Nanobody variants against a MarR family regulator

The target was a DNA-binding MarR family transcriptional regulator from Alphaproteobacteria.

Target sequence: MMIDGYVSATGVGDVDAVAQALSMMREASQLERLLDAYFNSHSLSQLKFHILIVIDREPDTDSLRQSEINQRLDISKPVLHRTVASLLKDGLLVRRDDPEDSRAHRLALTDASKTVLASILPGYFETISDFMEKQP

Starting nanobody, numbered sequentially like the target: QVQLVESGGGLVQAGGSLRLSCAASGIIDDITTMGWYRQAPGKERELVAGIIIGPGIGYYADSVKGRFTISRDNAKNTVYLQMNSLKPEDTAVYYCAARGESPSDASYWGQGTQVTVSS

Structure prediction before any mutation:
Amino acid sequence: MMIDGYVSATGVGDVDAVAQALSMMREASQLERLLDAYFNSHSLSQLKFHILIVIDREPDTDSLRQSEINQRLDISKPVLHRTVASLLKDGLLVRRDDPEDSRAHRLALTDASKTVLASILPGYFETISDFMEKQP
Amino acid sequence: QVQLVESGGGLVQAGGSLRLSCAASGIIDDITTMGWYRQAPGKERELVAGIIIGPGIGYYADSVKGRFTISRDNAKNTVYLQMNSLKPEDTAVYYCAARGESPSDASYWGQGTQVTVSS
């Protein structure tokens, strides 16, 4: 493993801590790829799924502005914008007028997206559980 | 403006099958989903099945999964609901519905077709 060489040469860091961090990153990457495959088999992406979940789980309202979704997901605005446009085109989101600002729109789930979420959530949790069960 | 015309309803014995059709016409370029709702006497209208027009992906209420299949003829702008293993509780008026990209929750509705499943 190359980590020992770098720590020895620099005199900085803890070999065990660095190795653990790299292992965690590798395991996270493996889980991300597994989840990507799962969502692609359902014609979704992880980001599309996360946008829908954020709106679905909002405790006080059934809609959010795009800026509110961005705050919860902490992703680039151009990526969010394109993804929301795709969800609108597919009928998985719908725009509603914002009663507080007539120039703004809120995004809400549709019967289609609520139904799609209900169908994929069990397999999503099962995929994560199976992955975590195999970890040392 | 979209017009939806349903057909294929009728009387059938339990365990039997029916195929409903819904033809869409008019200004249909911005329709994003089409599907079927049903309303039994004294009950709220409920989702049965729908199809996302772009990717062609169907979605179903739990009560009909495995028994009903939704499909679309791309050339005719017609959506079909194949209903197999019908049960008396499937008895209802079935409505075709479509939703567009417009900023409102506006839906277009057909006139409905009666499906009656006898025991």

All structures and binding outcomes here were predicted in silico, not measured.

For the binder carrying T33->E and I52->L, predicted association with the target was disfavored relative to the starting sequence. In CDR1, T33 had lightly touched target D90, G91 and A112, while I52 in CDR2 had rested against target D90 and L92. The variant could not be placed reliably on the target. A glutamate near target D90 may have been repelled, or leucine may have fitted poorly. The starting design remained the parent sequence.

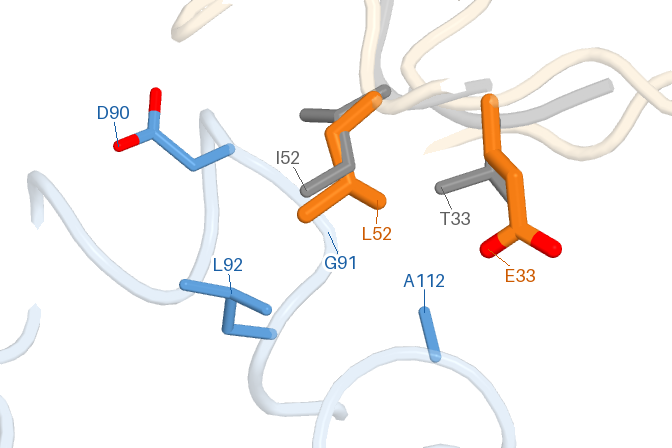
Binder mutations T33->E and I52->L beside target D90, G91, L92 and A112, with old side chains in gray, new ones in orange and target residues in blue. In every panel, a dashed line is a polar contact in that particular model; the text goes by what most predictions agree on, which may be fewer bonds.

Compared with the parent sequence, the binder carrying I52->V showed a loss of predicted affinity. Its binding geometry was uncertain. Valine keeps the branching of isoleucine but is a carbon smaller, so it probably filled the space against target D90 and L92 less well. I52 was retained.

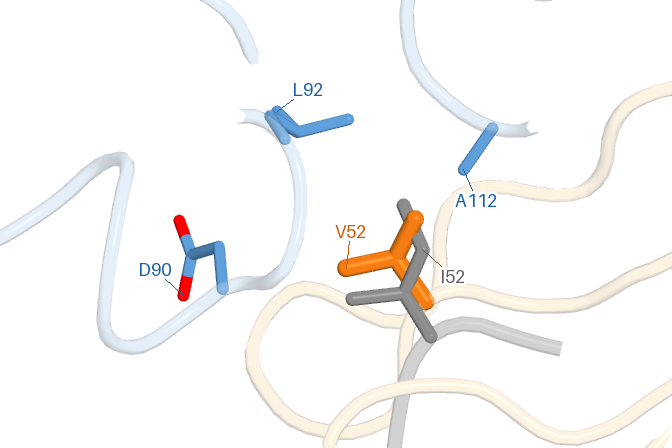
Binder mutation I52->V with target D90, L92 and A112.

By the model's reckoning, the E101->Q variant was a stronger binder than the parent sequence. E101 in CDR3 had only grazed target L88 and K89, and the glutamine made no lasting contact, so the contacts did not explain the gain. Removing a charge at the edge of the interface may have lowered the cost of shedding water. The variant became the parent sequence.

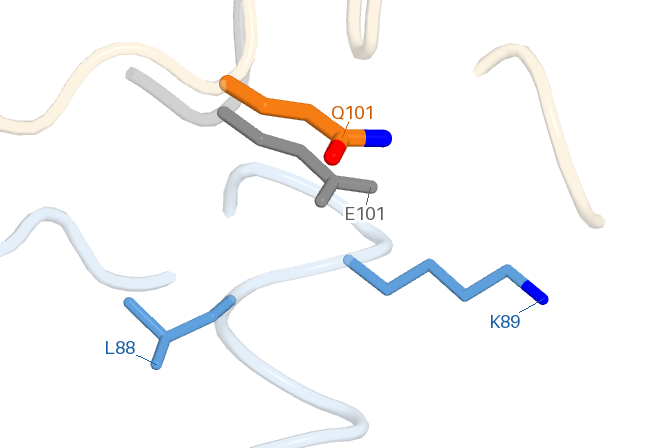
Binder mutation E101->Q with target L88 and K89.

With R99->S and P103->L, modelled binding fell far short of the parent sequence. Both sites lay in CDR3, where R99 had brushed target V94 and T110, and P103 had brushed target R95 and R96. No dependable pose emerged. Such light contacts hardly accounted for so large a loss, although replacing a long arginine and a rigid proline could have reshaped the loop. Neither mutation was kept.

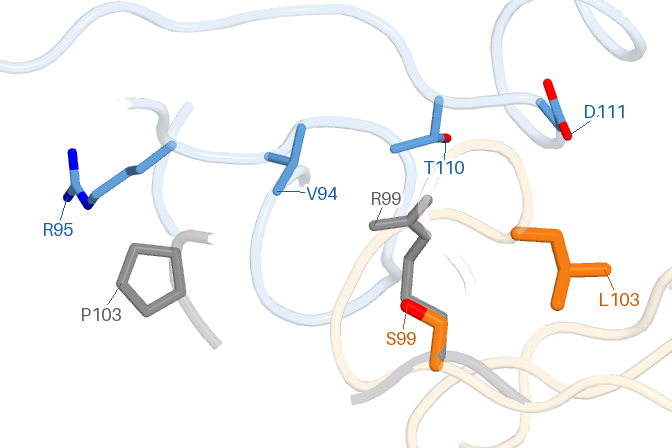
Binder mutations R99->S and P103->L, laid onto the parent's pose, with target V94, R95, T110 and D111.

For the variant with T32->A and R99->K, the interface was predicted to bind much worse. T32 in CDR1 had sat against target G91, and R99 had lain near target V94 and T110, but the new contacts could not be assigned. Alanine may have left a gap over the glycine, and lysine keeps arginine's charge without its flat, hydrogen-bonding guanidinium group. Either could have mattered, and both were dropped.

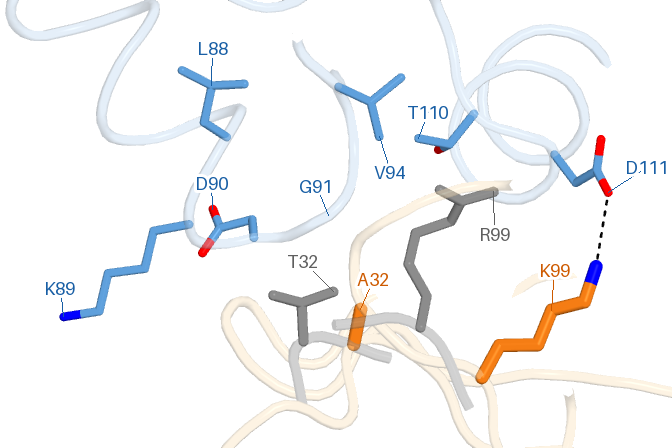
Binder mutations T32->A and R99->K with target residues including G91, V94 and T110.

For the binder carrying I57->L and R99->Y, computed association was strongly disfavored relative to the parent sequence. I57 in CDR2 had leaned on target S43, and the variant found no convincing placement. A rigid, neutral ring may have been a poor substitute for arginine beside target V94 and T110, though its effect was not isolated. The parent sequence stood.

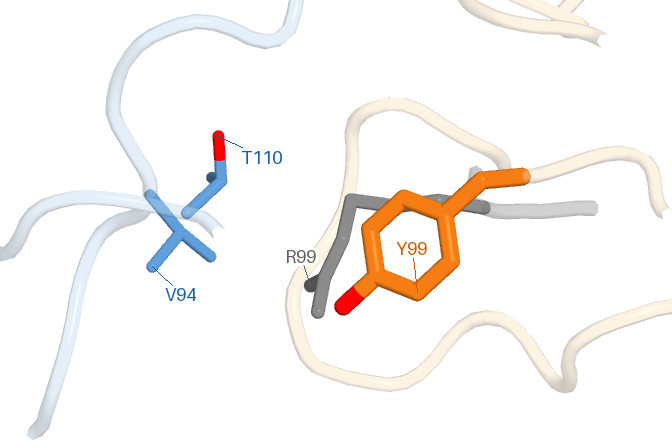
Binder mutation R99->Y with target V94 and T110.

Compared with the parent sequence, the binder carrying T33->G showed a large loss of predicted affinity. The threonine's contacts with target D90, G91 and A112 had been marginal, yet removing its side chain was enough to leave the pose uncertain. Glycine allows far more backbone motion, so T33 may have helped hold CDR1 in shape. It was retained.

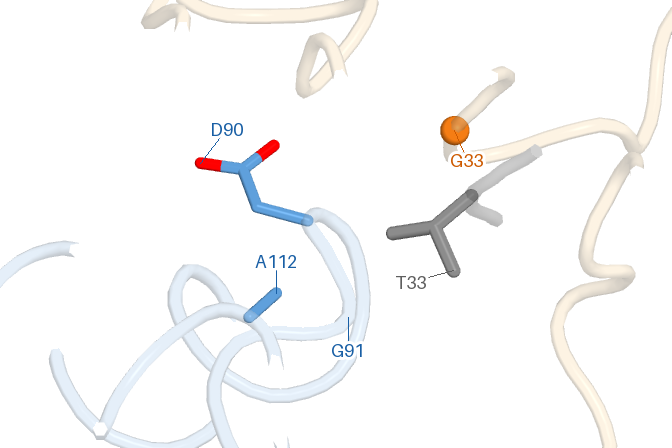
Binder mutation T33->G with target D90, G91 and A112.

The model rated the Y59->D variant a much weaker binder than the parent sequence. The ring of Y59 in CDR2 had lain against A112 and T115 on a target helix, and no clear pose survived its replacement. Aspartate is short and charged, and probably could not cover this small, uncharged patch. The mutation was discarded.

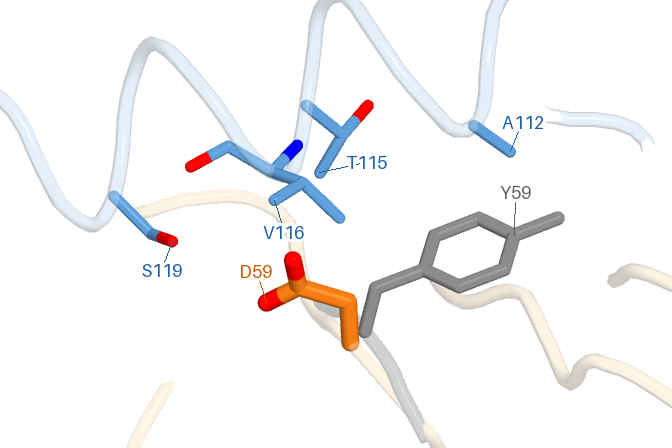
Binder mutation Y59->D, laid onto the parent's pose, with target A112, T115, V116 and S119.

With I52->R and Y59->L, predicted binding greatly underperformed the parent sequence. The pair replaced the side chains that had met target D90 and L92 and target A112 and T115, and the resulting complex was poorly defined. Arginine could in principle have paired with target D90, but it may instead have buried a charge against target L92, while leucine lacked tyrosine's broad face. Neither was carried forward.

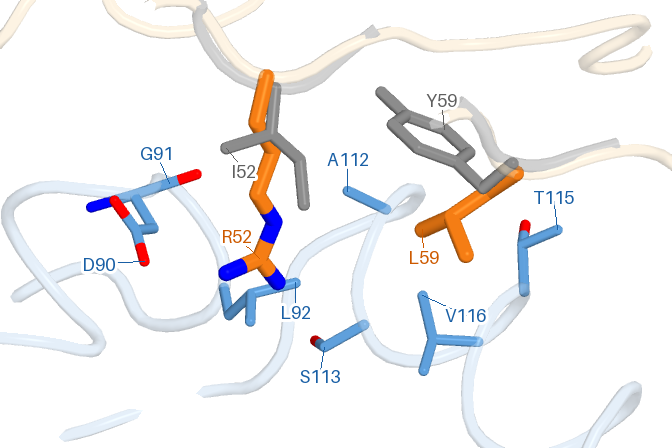
Binder mutations I52->R and Y59->L, laid onto the parent's pose, with target residues including D90, L92, A112 and T115.

For the variant with P103->L and D105->F, the modelled interface bound far worse. In CDR3, P103 had skimmed target R95 and R96, and D105 had skimmed target V94. With no trustworthy pose, the cause stayed unclear. Larger hydrophobic side chains may have disturbed the loop, or the lost negative charge may have suited the nearby target arginines. The parent sequence was unchanged.

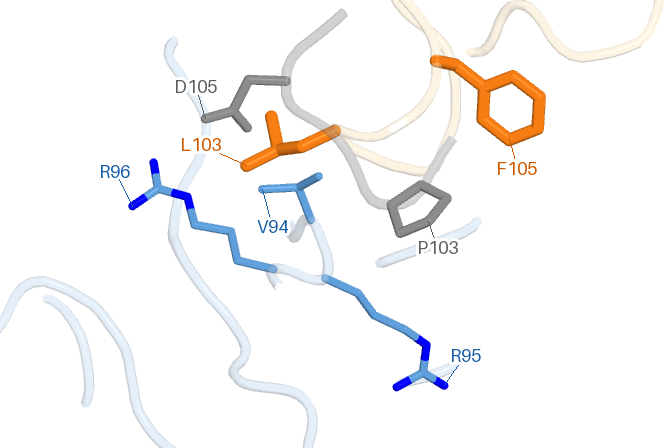
Binder mutations P103->L and D105->F, laid onto the parent's pose, with target V94, R95 and R96.

For the binder carrying I57->Y and R99->H, predicted association was heavily disfavored relative to the parent sequence. Its placement was again unresolved, and both mutations were dropped. Tyrosine may have crowded target S43, while histidine is shorter than arginine and mostly neutral. Serine, lysine, tyrosine and histidine at binder position 99 had now all accompanied large losses. That suggested a need for arginine, although each had come with a second mutation.

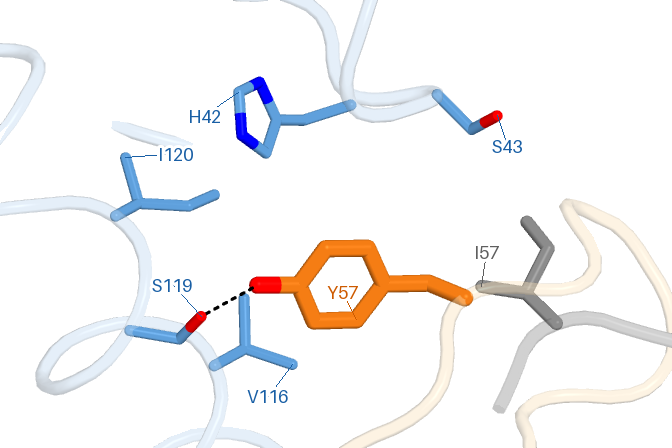
Binder mutation I57->Y with target H42, S43, V116, S119 and I120.

Compared with the parent sequence, the binder carrying P55->L and S104->E showed a gain in predicted affinity. In CDR2, L55 rested against target D90 as the proline had. In CDR3, S104 had grazed target R95, whereas E104 held no persistent contact, but neighboring P103 now settled against target R96. Leucine may have relaxed CDR2, or glutamate may have drawn CDR3 toward the target arginines through longer-range attraction. The effects could not be separated, and both mutations entered the parent sequence.

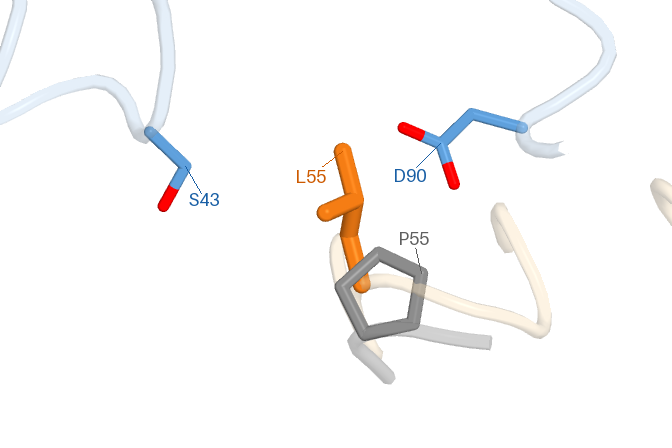
Binder mutation P55->L with target S43 and D90.

By the model's estimate, the variant with L55->H and Y59->F was a far weaker binder than the parent sequence. L55 had met target D90, and Y59 had covered target A112 and T115, but the variant had no well-defined pose. Phenylalanine lacks only tyrosine's hydroxyl, for which no hydrogen bond to the target had been seen. That group may still have mattered, or histidine may have fitted poorly. Neither mutation was kept.

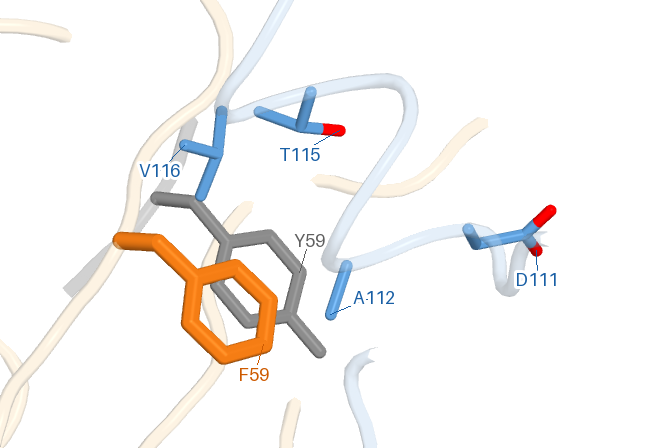
Binder mutation Y59->F with target D111, A112, T115 and V116.

With G54->R and I57->L, computed binding outperformed the parent sequence. G54 in CDR2 had scarcely reached target D90. The arginine formed a salt bridge with it, hydrogen-bonded to the side chain and backbone of target S86, and lay against target K89. These gains apparently outweighed the like charge of nearby target K48. Meanwhile, L57 traded isoleucine's packing against target S43 for glancing contacts with target H42, S43 and V116. Arginine was therefore the likelier source of the gain, though it was not tested alone. Both mutations joined the parent sequence.

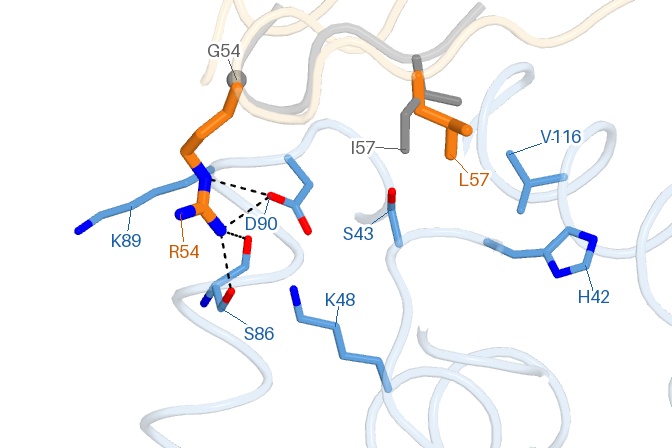
Binder mutations G54->R and I57->L with target H42, S43, K48, S86, K89, D90 and V116.

For the variant with T33->N and L55->W, the interface was predicted to bind worse. Where T33 had made only light contact, N33 hydrogen-bonded to the backbone of target D90. W55 kept leucine's packing against that aspartate and added a hydrogen bond to it, and binder framework residues Y37 and L47 gained packing against target D111. The added contacts did not explain the loss. Strain or the cost of burying polar groups may have offset them, and the mutations were dropped.

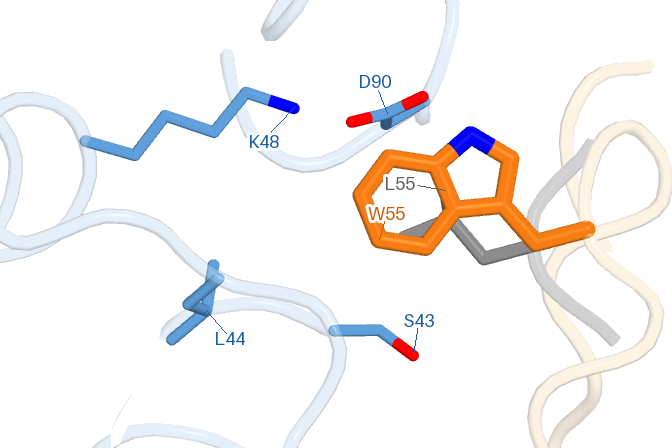
Binder mutation L55->W with target S43, L44, K48 and D90.

The best design overall carried G54->R, P55->L, I57->L, E101->Q and S104->E. It was predicted to bind far better than the starting nanobody, with a confidently modelled interface.

Final sequence: QVQLVESGGGLVQAGGSLRLSCAASGIIDDITTMGWYRQAPGKERELVAGIIIRLGLGYYADSVKGRFTISRDNAKNTVYLQMNSLKPEDTAVYYCAARGQSPEDASYWGQGTQVTVSS

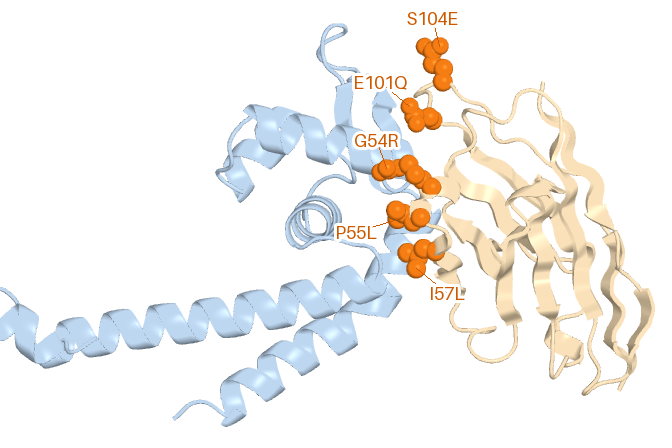
The whole final complex, with the target in pale blue, the binder in pale orange and side chains that differ from the start as orange spheres.

The predictions favored a binder whose CDR2 gathered around target D90. That meant isoleucine at 52 against target D90 and L92, leucine at 55 against target D90, and arginine at 54 pairing with that aspartate while reaching target S86 and K89. Binder T32 covered the adjacent target G91. Along the target helix bearing D111, A112 and T115, the favored binder offered a hydrogen bond from Y37 and packing from L47 and Y59. At the margins, the predictions favored threonine at binder position 33, glutamine over glutamate at 101 and, less certainly, arginine at 99 and proline at 103. Binder L57 and E104 were accommodated, but their own contributions remained unknown.

The clearest things to avoid in the binder were shortening I52 to valine, stripping T33 to glycine and replacing the Y59 ring with aspartate. Histidine or tryptophan at 55 and even conservative changes at 59 or 99 were also disfavored, though only in paired mutations. Lightly touching residues were not necessarily free to change, and extra contacts did not by themselves improve predicted binding.